# Changing a minibinder against a Streptomyces lydicus protein

The target is a helicase associated domain-containing protein from Streptomyces lydicus.

Target sequence: MIWEHRDAAWQRNLKALAAYQRQHGDTLVPQRYEHGGIRLGAWVSQMRAKYAAGALPSQRIADLEQAGMVWRHDEHWLRKRALSAAASWHRQHGNLDMPSSTRHEGVALGAWLARQRRAHAAGELPGNIVDALTRLGMVWQPPPRKKPDRTAVDRARREKAWERGYSAAQKYASEHGHLRVPDGLWSDGLRLDAWLSRQRAARRAGNLPDERIAALSALGIRW

Starting binder sequence: EDFDLNDVEDRNDFFELKFDKLKEILKEILEGLKDGDMDDDEGKDSLKKLRKILKKLKKAMKALGVADNLSVYEEDVRNLIDIIEDYIDN

Backbone model:
Amino acid sequence: MIWEHRDAAWQRNLKALAAYQRQHGDTLVPQRYEHGGIRLGAWVSQMRAKYAAGALPSQRIADLEQAGMVWRHDEHWLRKRALSAAASWHRQHGNLDMPSSTRHEGVALGAWLARQRRAHAAGELPGNIVDALTRLGMVWQPPPRKKPDRTAVDRARREKAWERGYSAAQKYASEHGHLRVPDGLWSDGLRLDAWLSRQRAARRAGNLPDERIAALSALGIRW
Amino acid sequence: EDFDLNDVEDRNDFFELKFDKLKEILKEILEGLKDGDMDDDEGKDSLKKLRKILKKLKKAMKALGVADNLSVYEEDVRNLIDIIEDYIDN
């Protein structure tokens, strides 16, 4: 392998990493990520492994760090990014209200804020962090989640959902001769194991109609 | 699929596939709770099962004694657990 060929490949991968950092705000490249014919995720994985083994020359370490590589994602690093993302969100929305699944500026911001709320409730959050988030509109005790209203429309939707689950159970029983569904099994767009567990819980609570009990019993459900 | 967990690329592929599945499961549970397809008790039970799986996966990553790419996936596990605990506590 010629020296220029190896140098060109290094520079190409390094540029791809820098571009990823600019677009995503970090270098947490998924293993299978590819862009422009470059398997960047696999390459970054190799670089992190070489760094951990002490097998990466210091100039290459410096190049990777200049492209945005971070070797250790500790709490100090995350806090700085999360506070910046929170400030960005507040600038856009005037608050810090978001679902806990929200990602913003490359940060799992909703999850991070939920963690801060739990630490605050436990008396474990440093006062300077409490002050910073409070200035950005943090609600430390958010209201309970709204539960769906049980209107006639919601009853029709629940009946349709039951029919979907029953159809999936019927298909499974037809194909396997039983309803011993493995944990985590998806069928027809639903978790069939979870749906069956819900039917068992409803029966125990006296909330499952006799016709549904009979239908599932005929399929071989074990109560 | 067979994975050699002593091989760094196989380890990373294994954990990425597991996290992709777990993210999808969490998404479906949360959508079911939002849509009213699942009541709060069912949702909490499903989320507790998912949390248990995530904690086992975190323990498996630590037992492999492993490199920086697994620390990236450890952050993903922590974020998923935070989302679950937010729902359970709220």
């Amino acid at each position: 392998m010629i020296w220029e060929h190896r140098d060109a490949a290094w520079q190409r991968n390094l540029k791809a990493l820098a571009a990823y950092q600019r677009q995503h705000g970090d270098t947490l490249v998924p293993q299978r990520y590819e862009h422009g014919g470059i398997r960047l995720g696999a390459w970054v994985s190799q670089m992190r492994a070489k760094y951990a083994a002490g097998a990466l020359p210091s100039q290459r370490i410096a190049d990777l760090e200049q492209a945005g590589m971070v070797w250790r994602h500790d709490e100090h690093w995350l806090r700085k990014r999360a506070l910046s993302a929170a400030a960005s969100w507040h600038r856009q929305h005037g608050n810090l209200d978001m679902p806990s699944s929200t990602r913003h500026e490359g940060v799992a911001l909703g999850a991070w804020l939920a963690r801060q709320r739990r630490a605050h409730a436990a008396g474990e959050l440093p006062g300077n962090i409490v002050d910073a988030l409070t200035r950005l509109g943090m609600v430390w005790q958010p209201p309970p989640r709204k539960k769906p209203d049980r209107t006639a429309v919601d009853r029709a939707r629940r009946e349709k959902a039951w029919e979907r689950g029953y159809s999936a159970a019927q298909k499974y029983a037809s194909e396997h001769g039983h309803l011993r569904v493995p944990d985590g099994l998806w069928s027809d767009g639903l978790r069939l194991d979870a749906w069956l567990s819900r039917q068992r819980a409803a029966r125990r609570a006296g909330n499952l109609p006799d016709e549904r009990i009979a239908a599932l019993s005929a399929l071989g459900i074990r109560w | 699929e067979d994975f050699d967990l002593n091989d760094v690329e196989d380890r990373n592929d294994f954990f990425e596939l597991k996290f992709d599945k777990l993210k999808e499961i969490l998404k479906e549970i949360l959508e079911g709770l939002k849509d009213g397809d699942m009541d709060d008790d069912e949702g909490k039970d499903s989320l507790k099962k998912l949390r248990k799986i995530l904690k086992k996966l975190k323990k498996a990553m630590k037992a492999l004694g492993v490199a920086d790419n697994l620390s990236v996936y450890e952050e993903d596990v922590r974020n998923l657990i935070d989302i679950i605990e937010d729902y359970i506590d709220n």

Every structure and outcome here is a computed prediction, with no experimental confirmation.

## Mutant 1: D13N/Y73E/D82H

With D13N/Y73E/D82H, predicted binding deteriorates sharply versus the starting design, which remains the running best. Binder D82 originally lies against target A111 and forms salt bridges with R115 and R118, while binder D13 and Y73 only graze target Q31. The mutant cannot be placed reliably. Histidine may fit poorly beside those arginines, but any of the changes could be responsible.

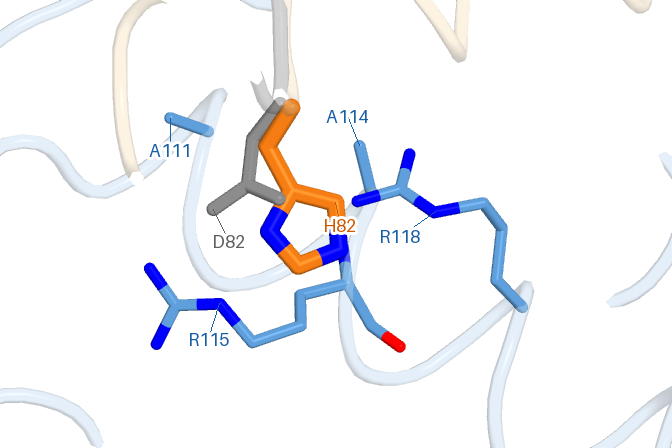
D82H on the earlier pose near target A111, A114, R115 and R118, with the old side chain gray, the new one orange and target residues blue. Here and below, any dashes link polar atoms that lie close in one sampled model; only those that persist from model to model count as bonds in the text.

## Mutant 2: K34Y/E42K/E85Y

Taken together, K34Y/E42K/E85Y appears to strongly disfavor predicted binding. In the running best, binder E85 pairs with target R118, E42 rests against target R198, and K34 brushes target P148. No dependable complex emerges for the mutant, possibly because it removes one acid beside an arginine and reverses the charge of another.

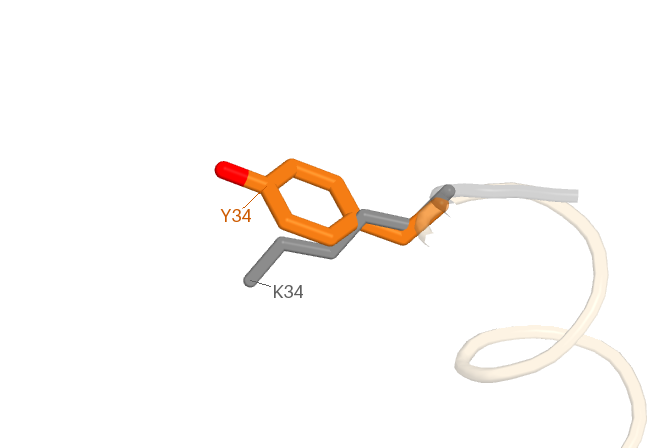
K34Y on the earlier pose, with no target residue close enough to draw.

## Mutant 3: E16Q/E85D/Y87L

The binder is modified through E16Q/E85D/Y87L, and its predicted affinity falls steeply. Binder E16 normally hydrogen-bonds to the backbone of target Q31 and R32 and pairs with R32's charge. Binder E85 and Y87 meet target R118 and R145, respectively. Neutralizing one acid, shortening another and removing a ring leaves no clear binding mode.

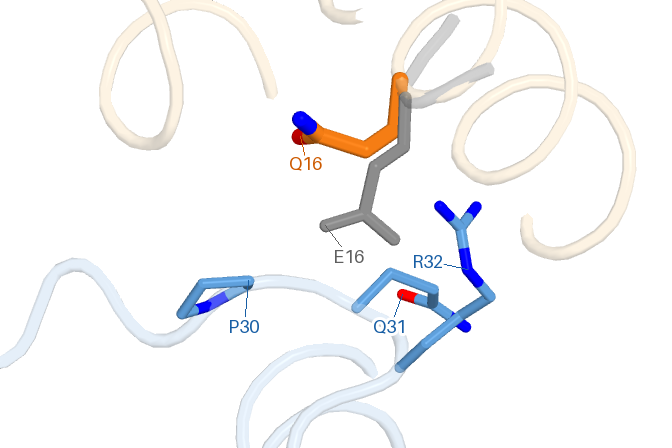
E16Q on the earlier pose, beside target P30, Q31 and R32.

## Mutant 4: D40L/D89Y

Following D40L/D89Y, the binder is predicted to bind far more weakly. Binder D40 has a salt bridge to target K147 that leucine cannot make, and D89 just reaches target R118. Losing acids near these basic residues may be the problem, though the mutant's placement is too uncertain to tell.

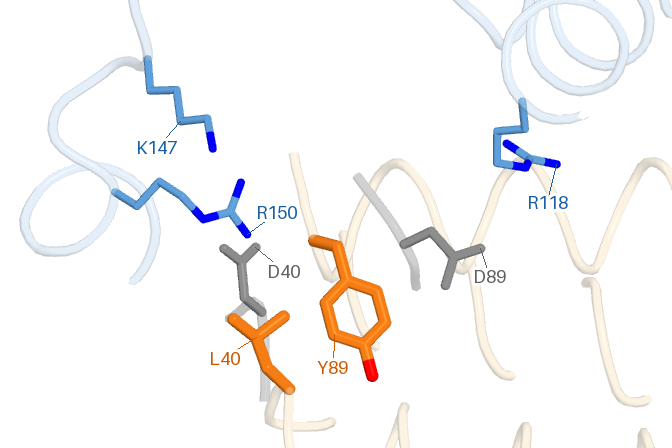
D40L and D89Y with target R118, K147 and R150.

## Mutant 5: D13F/D37E

With D13F/D37E installed, the binder is expected to prove roughly equivalent, and neither change is kept. Binder F13 settles against target R32, while loop residue E37 meets target A161 and hydrogen-bonds to W195. Both aspartates make only glancing contacts. Losses elsewhere, including binder L17 against target R32 and binder I83 against target S100, may cancel the gains.

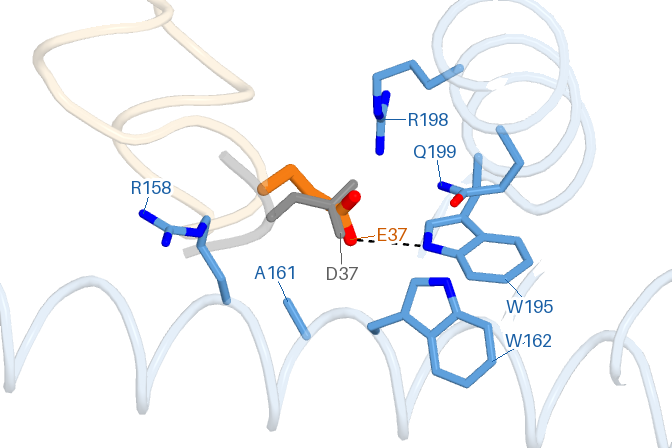
D37E, with the old binder on the new pose, near target R158, A161, W162, W195, R198 and Q199.

## Mutant 6: D68F/I83Y

Under D68F/I83Y, the modelled interaction is heavily disfavored. In the running best's third helix, I83 sits against target S100 and S101, and D68 skims target R48, Y51 and W71. Aromatic rings may be too bulky at one or both sites, but there is no trustworthy pose to check.

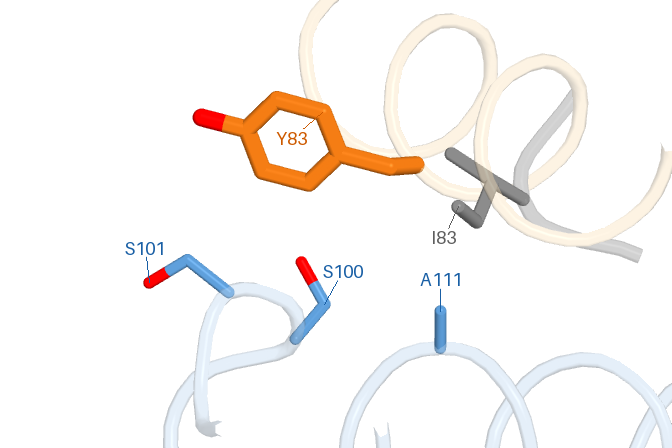
I83Y beside target S100, S101 and A111.

## Mutant 7: D37L/E42R

With D37L/E42R, predicted binding deteriorates badly versus the running best. Binder D37 and E42 both lie near target R198, and the mutant finds no convincing placement. As with E42K, added positive charge might repel that arginine, though neither change is tested alone.

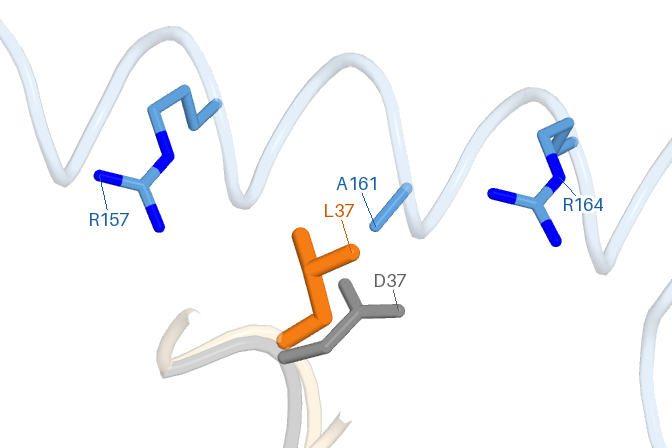
D37L on the earlier pose, near target R157, A161 and R164.

## Mutant 8: E24R/D82S

As a pair, E24R/D82S appears to favor predicted binding, and this mutant becomes the running best. Binder S82 gives up aspartate's salt bridges but still touches target R115 and hydrogen-bonds to R118, suggesting that a small polar residue suffices. Binder position 24 goes from brushing target W186 to having no stable partner.

The pose also shifts, and binder E1 and D13 gain salt bridges to target R32, so the benefit may arise away from the changed sites.

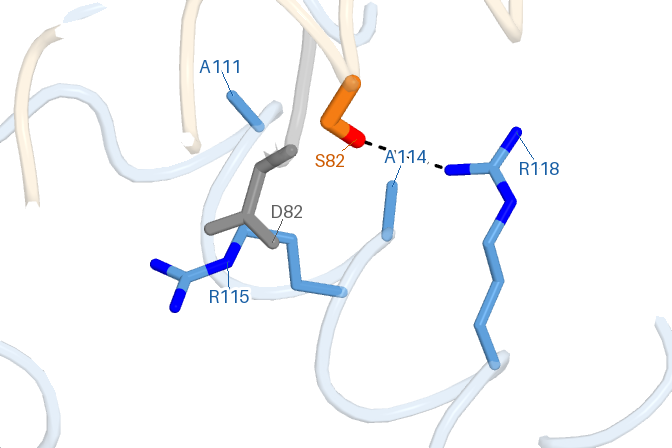
D82S, with the old binder on the new pose, near target A111, A114, R115 and R118.

## Mutant 9: D68G/E75T

The changes are D68G/E75T, and computed affinity falls a long way. In the running best, binder D68 pairs with target R72, while E75 lies against target L78 and pairs with R115. The mutant, which has no reliable pose, removes both charges. Glycine and threonine may also destabilize the third helix.

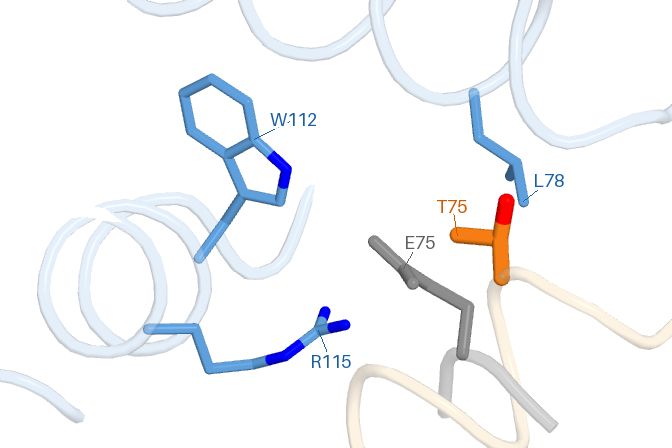
E75T on the earlier pose, beside target L78, W112 and R115.

## Mutant 10: D39Q/V72S/N79M

Following D39Q/V72S/N79M, modelled binding is much weaker. Binder V72 makes hydrophobic contact with target L28 and L78, N79 touches target A108 and A111 and hydrogen-bonds to R115, and D39 is peripheral. The mutant's contacts are uncertain, but serine plausibly offers the leucines too little, and methionine is a poor substitute for a hydrogen-bonding amide.

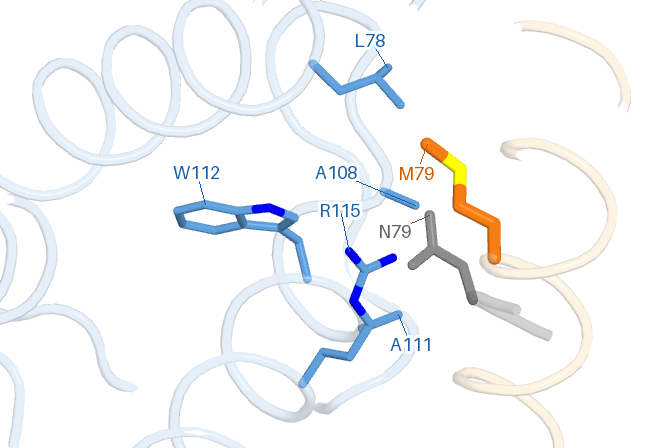
N79M among target L78, A108, A111, W112 and R115.

## Mutant 11: S71N/I88E

With S71N/I88E installed, the binder is expected to prove far inferior. Binder S71 only grazes target H73, D74 and L78, and I88 hydrogen-bonds to target K147 through its backbone, which glutamate could also do. These contacts do not explain why the mutant lacks a settled pose.

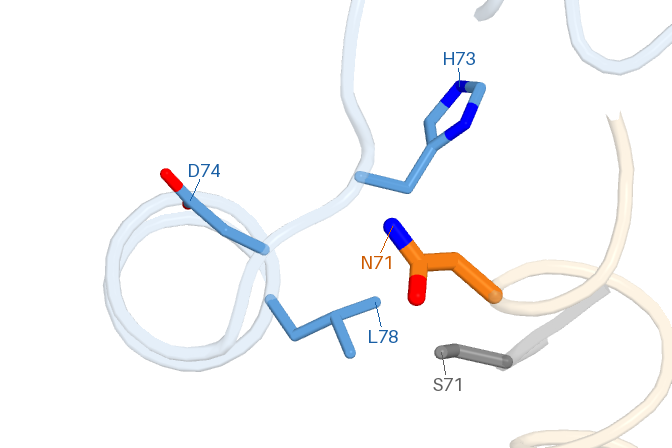
S71N near target H73, D74 and L78.

## Mutant 12: D13A/L64Y/E75N

Under D13A/L64Y/E75N, the predicted interaction is favored, and all three changes carry forward. Binder A13 stays against target Q31 and R32 without the old salt bridge, while binder D10 picks one up with R32. Binder N75 keeps touching target L78 and trades a salt bridge with R115 for a hydrogen bond. Binder position 64 has no lasting contact before or after. Neither lost charge seems essential, but the gain cannot be assigned to one change.

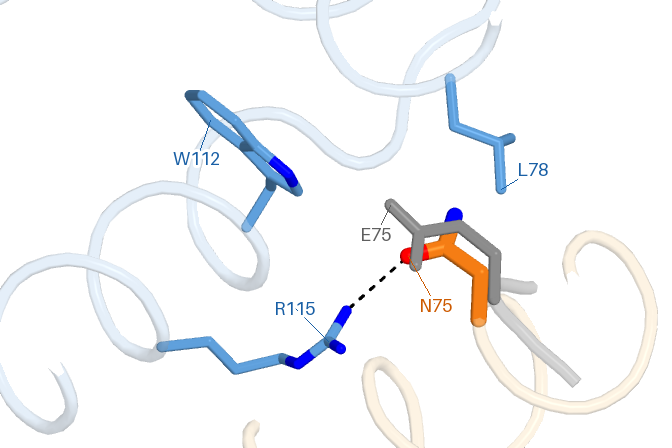
E75N beside target L78, W112 and R115.

## Mutant 13: E9D/R78L

The binder receives E9D/R78L, and its predicted affinity rises, making this the running best. Binder L78 keeps arginine's contact with target R115 without placing two positive charges together, which plausibly relieves repulsion. Binder position 9 exchanges a salt bridge with target R39 for a hydrogen bond to Q31, and binder D40 pairs with target K147 again. Either change could contribute.

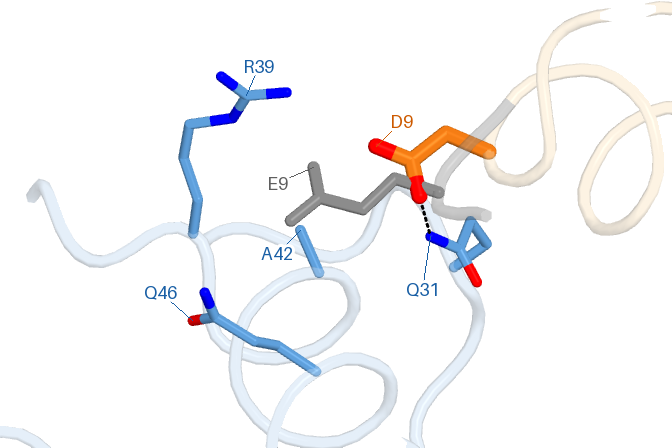
E9D near target Q31, R39, A42 and Q46.

## Mutant 14: E16N/N69Q

Following E16N/N69Q, the binder is predicted to hold the target far more weakly. Binder N16 still hydrogen-bonds to target Q31 but loses glutamate's contacts with P30 and the Q31 backbone. Nearby, binder D9 and N12 lose hydrogen bonds to target Q31, and D10 loses its bridge to target R32. Binder position 69 gives up only faint contacts, so shortening and neutralizing residue 16 seems the likelier cause.

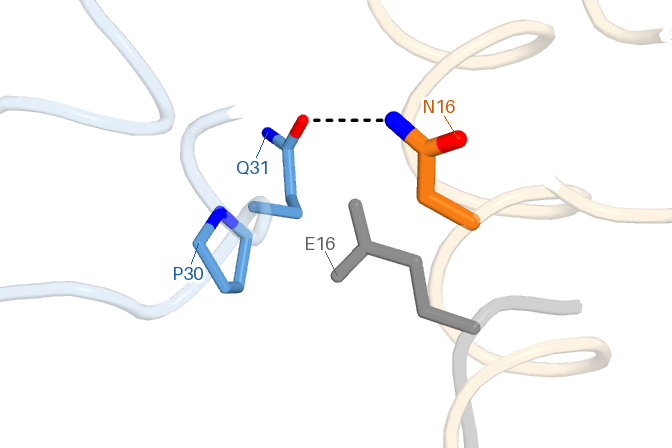
E16N beside target P30 and Q31.

## Mutant 15: R24F/E42D

With R24F/E42D, predicted binding holds about steady, and the running best stays. Binder F24 rests against target R191 and A194, removing a like-charge encounter with R191, while D42 hardly reaches the target. Binder E28 switches its salt bridge from target R191 to R198, and D35 loses one with target R164. These trades appear to balance.

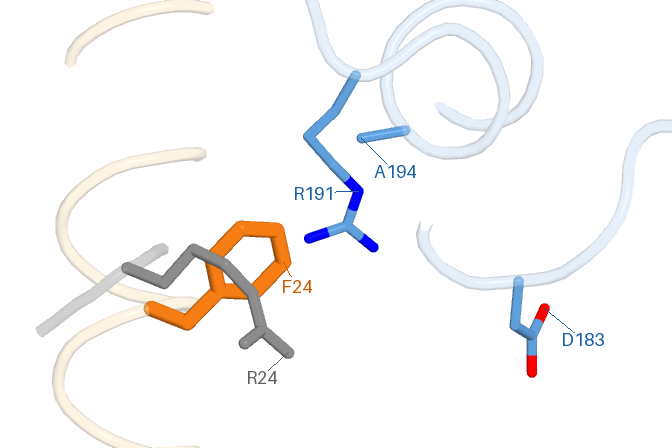
R24F near target D183, R191 and A194.

## Mutant 16: I83L/D86E

Taken together, I83L/D86E appears to favor computed binding, and both changes are kept. Binder position 83 moves from target S101 and A111 to S100, A111 and A114. Binder E86 gives up aspartate's hydrogen bond to target S100, lies along A114, R118 and P142, and forms a salt bridge with R117. Its extra reach may help, but the pose also shifts, pairing binder D37 with target K160 and binder D40 with target R145 while other bridges break.

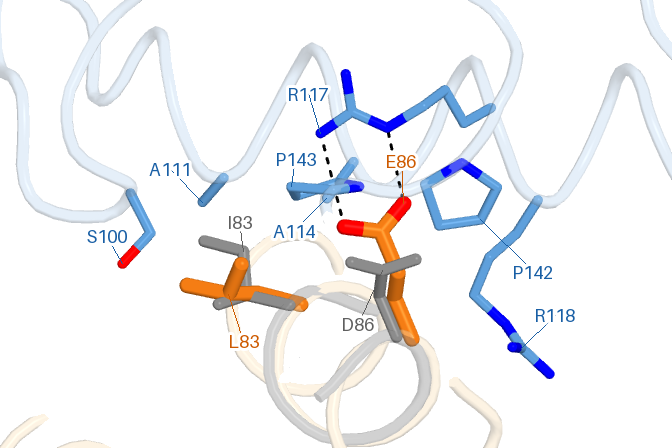
D86E and I83L, with the old binder on the new pose, near target S100, A111, A114, R117, R118, P142 and P143.

## Mutant 17: D9H/L78D

Under D9H/L78D, the predicted interaction is strongly disfavored. In the running best, binder D9 hydrogen-bonds to target Q31 and pairs with R39, while binder L78 leans on target R115. The mutant has no credible pose. Histidine removes the acid facing R39, and aspartate, despite complementing R115's charge, may cost nonpolar contact and helix stability.

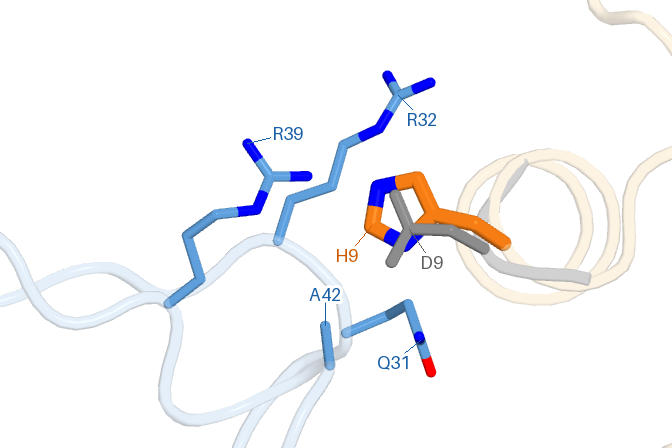
D9H on the earlier pose, near target Q31, R32, R39 and A42.

## Mutant 18: N69Y/L78D

With N69Y/L78D, predicted binding deteriorates greatly versus the running best. Binder N69 lightly touches target L28, V29, R48 and H73, where tyrosine might crowd, and the mutant's placement is again unresolved. L78D is shared with mutant 17, which casts suspicion on it without isolating it.

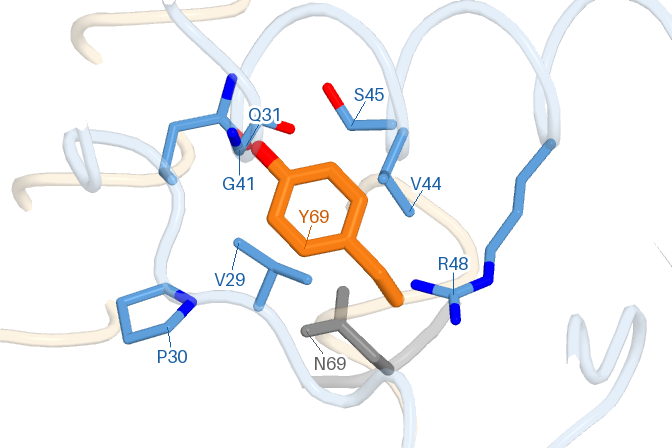
N69Y on the earlier pose, near target V29, P30, Q31, G41, V44, S45 and R48.

## What this target wants from a binder

The overall best is mutant 16, which carries E9D/D13A/E24R/L64Y/E75N/R78L/D82S/I83L/D86E. It is predicted to bind far better than the start, with a confidently modelled interface.

Final binder sequence: EDFDLNDVDDRNAFFELKFDKLKRILKEILEGLKDGDMDDDEGKDSLKKLRKILKKLKKAMKAYGVADNLSVYENDVLNLISLIEEYIDN

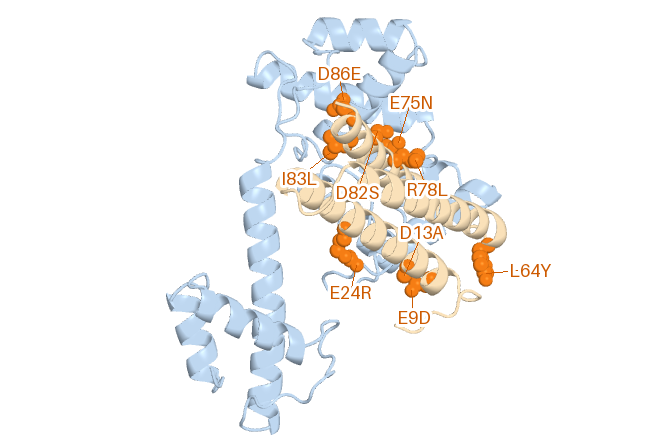
The final complex, with the target pale blue, the binder pale orange and side chains that differ from the start as orange spheres.

The predictions favor two main contact regions. On the binder's first helix, polar D9, N12 and the longer E16 hydrogen-bond to target Q31, small A13 fits alongside, and acidic D9 and D10 pair with target R39 and R32.

On the third helix, they favor hydrophobic V72 against target L28 and L78, and binder L83 against target A111 and A114. Target R115 is well served by neutral binder residues: amides at 75 and 79, leucine at 78 and serine at 82. Acids suit binder positions 85, 86 and 89, facing target R117 and R118, and positions 37 and 40, facing target K160 and R145. Binder D68 adds hydrogen bonds to target H73.

The predictions argue against amides at binder position 16, positive charge at 42, aspartate at 78, rings at 82 or 83, and replacing D40, D68, V72, N79 or E85. Every mutant combines changes, so each of these single-position preferences remains an inference.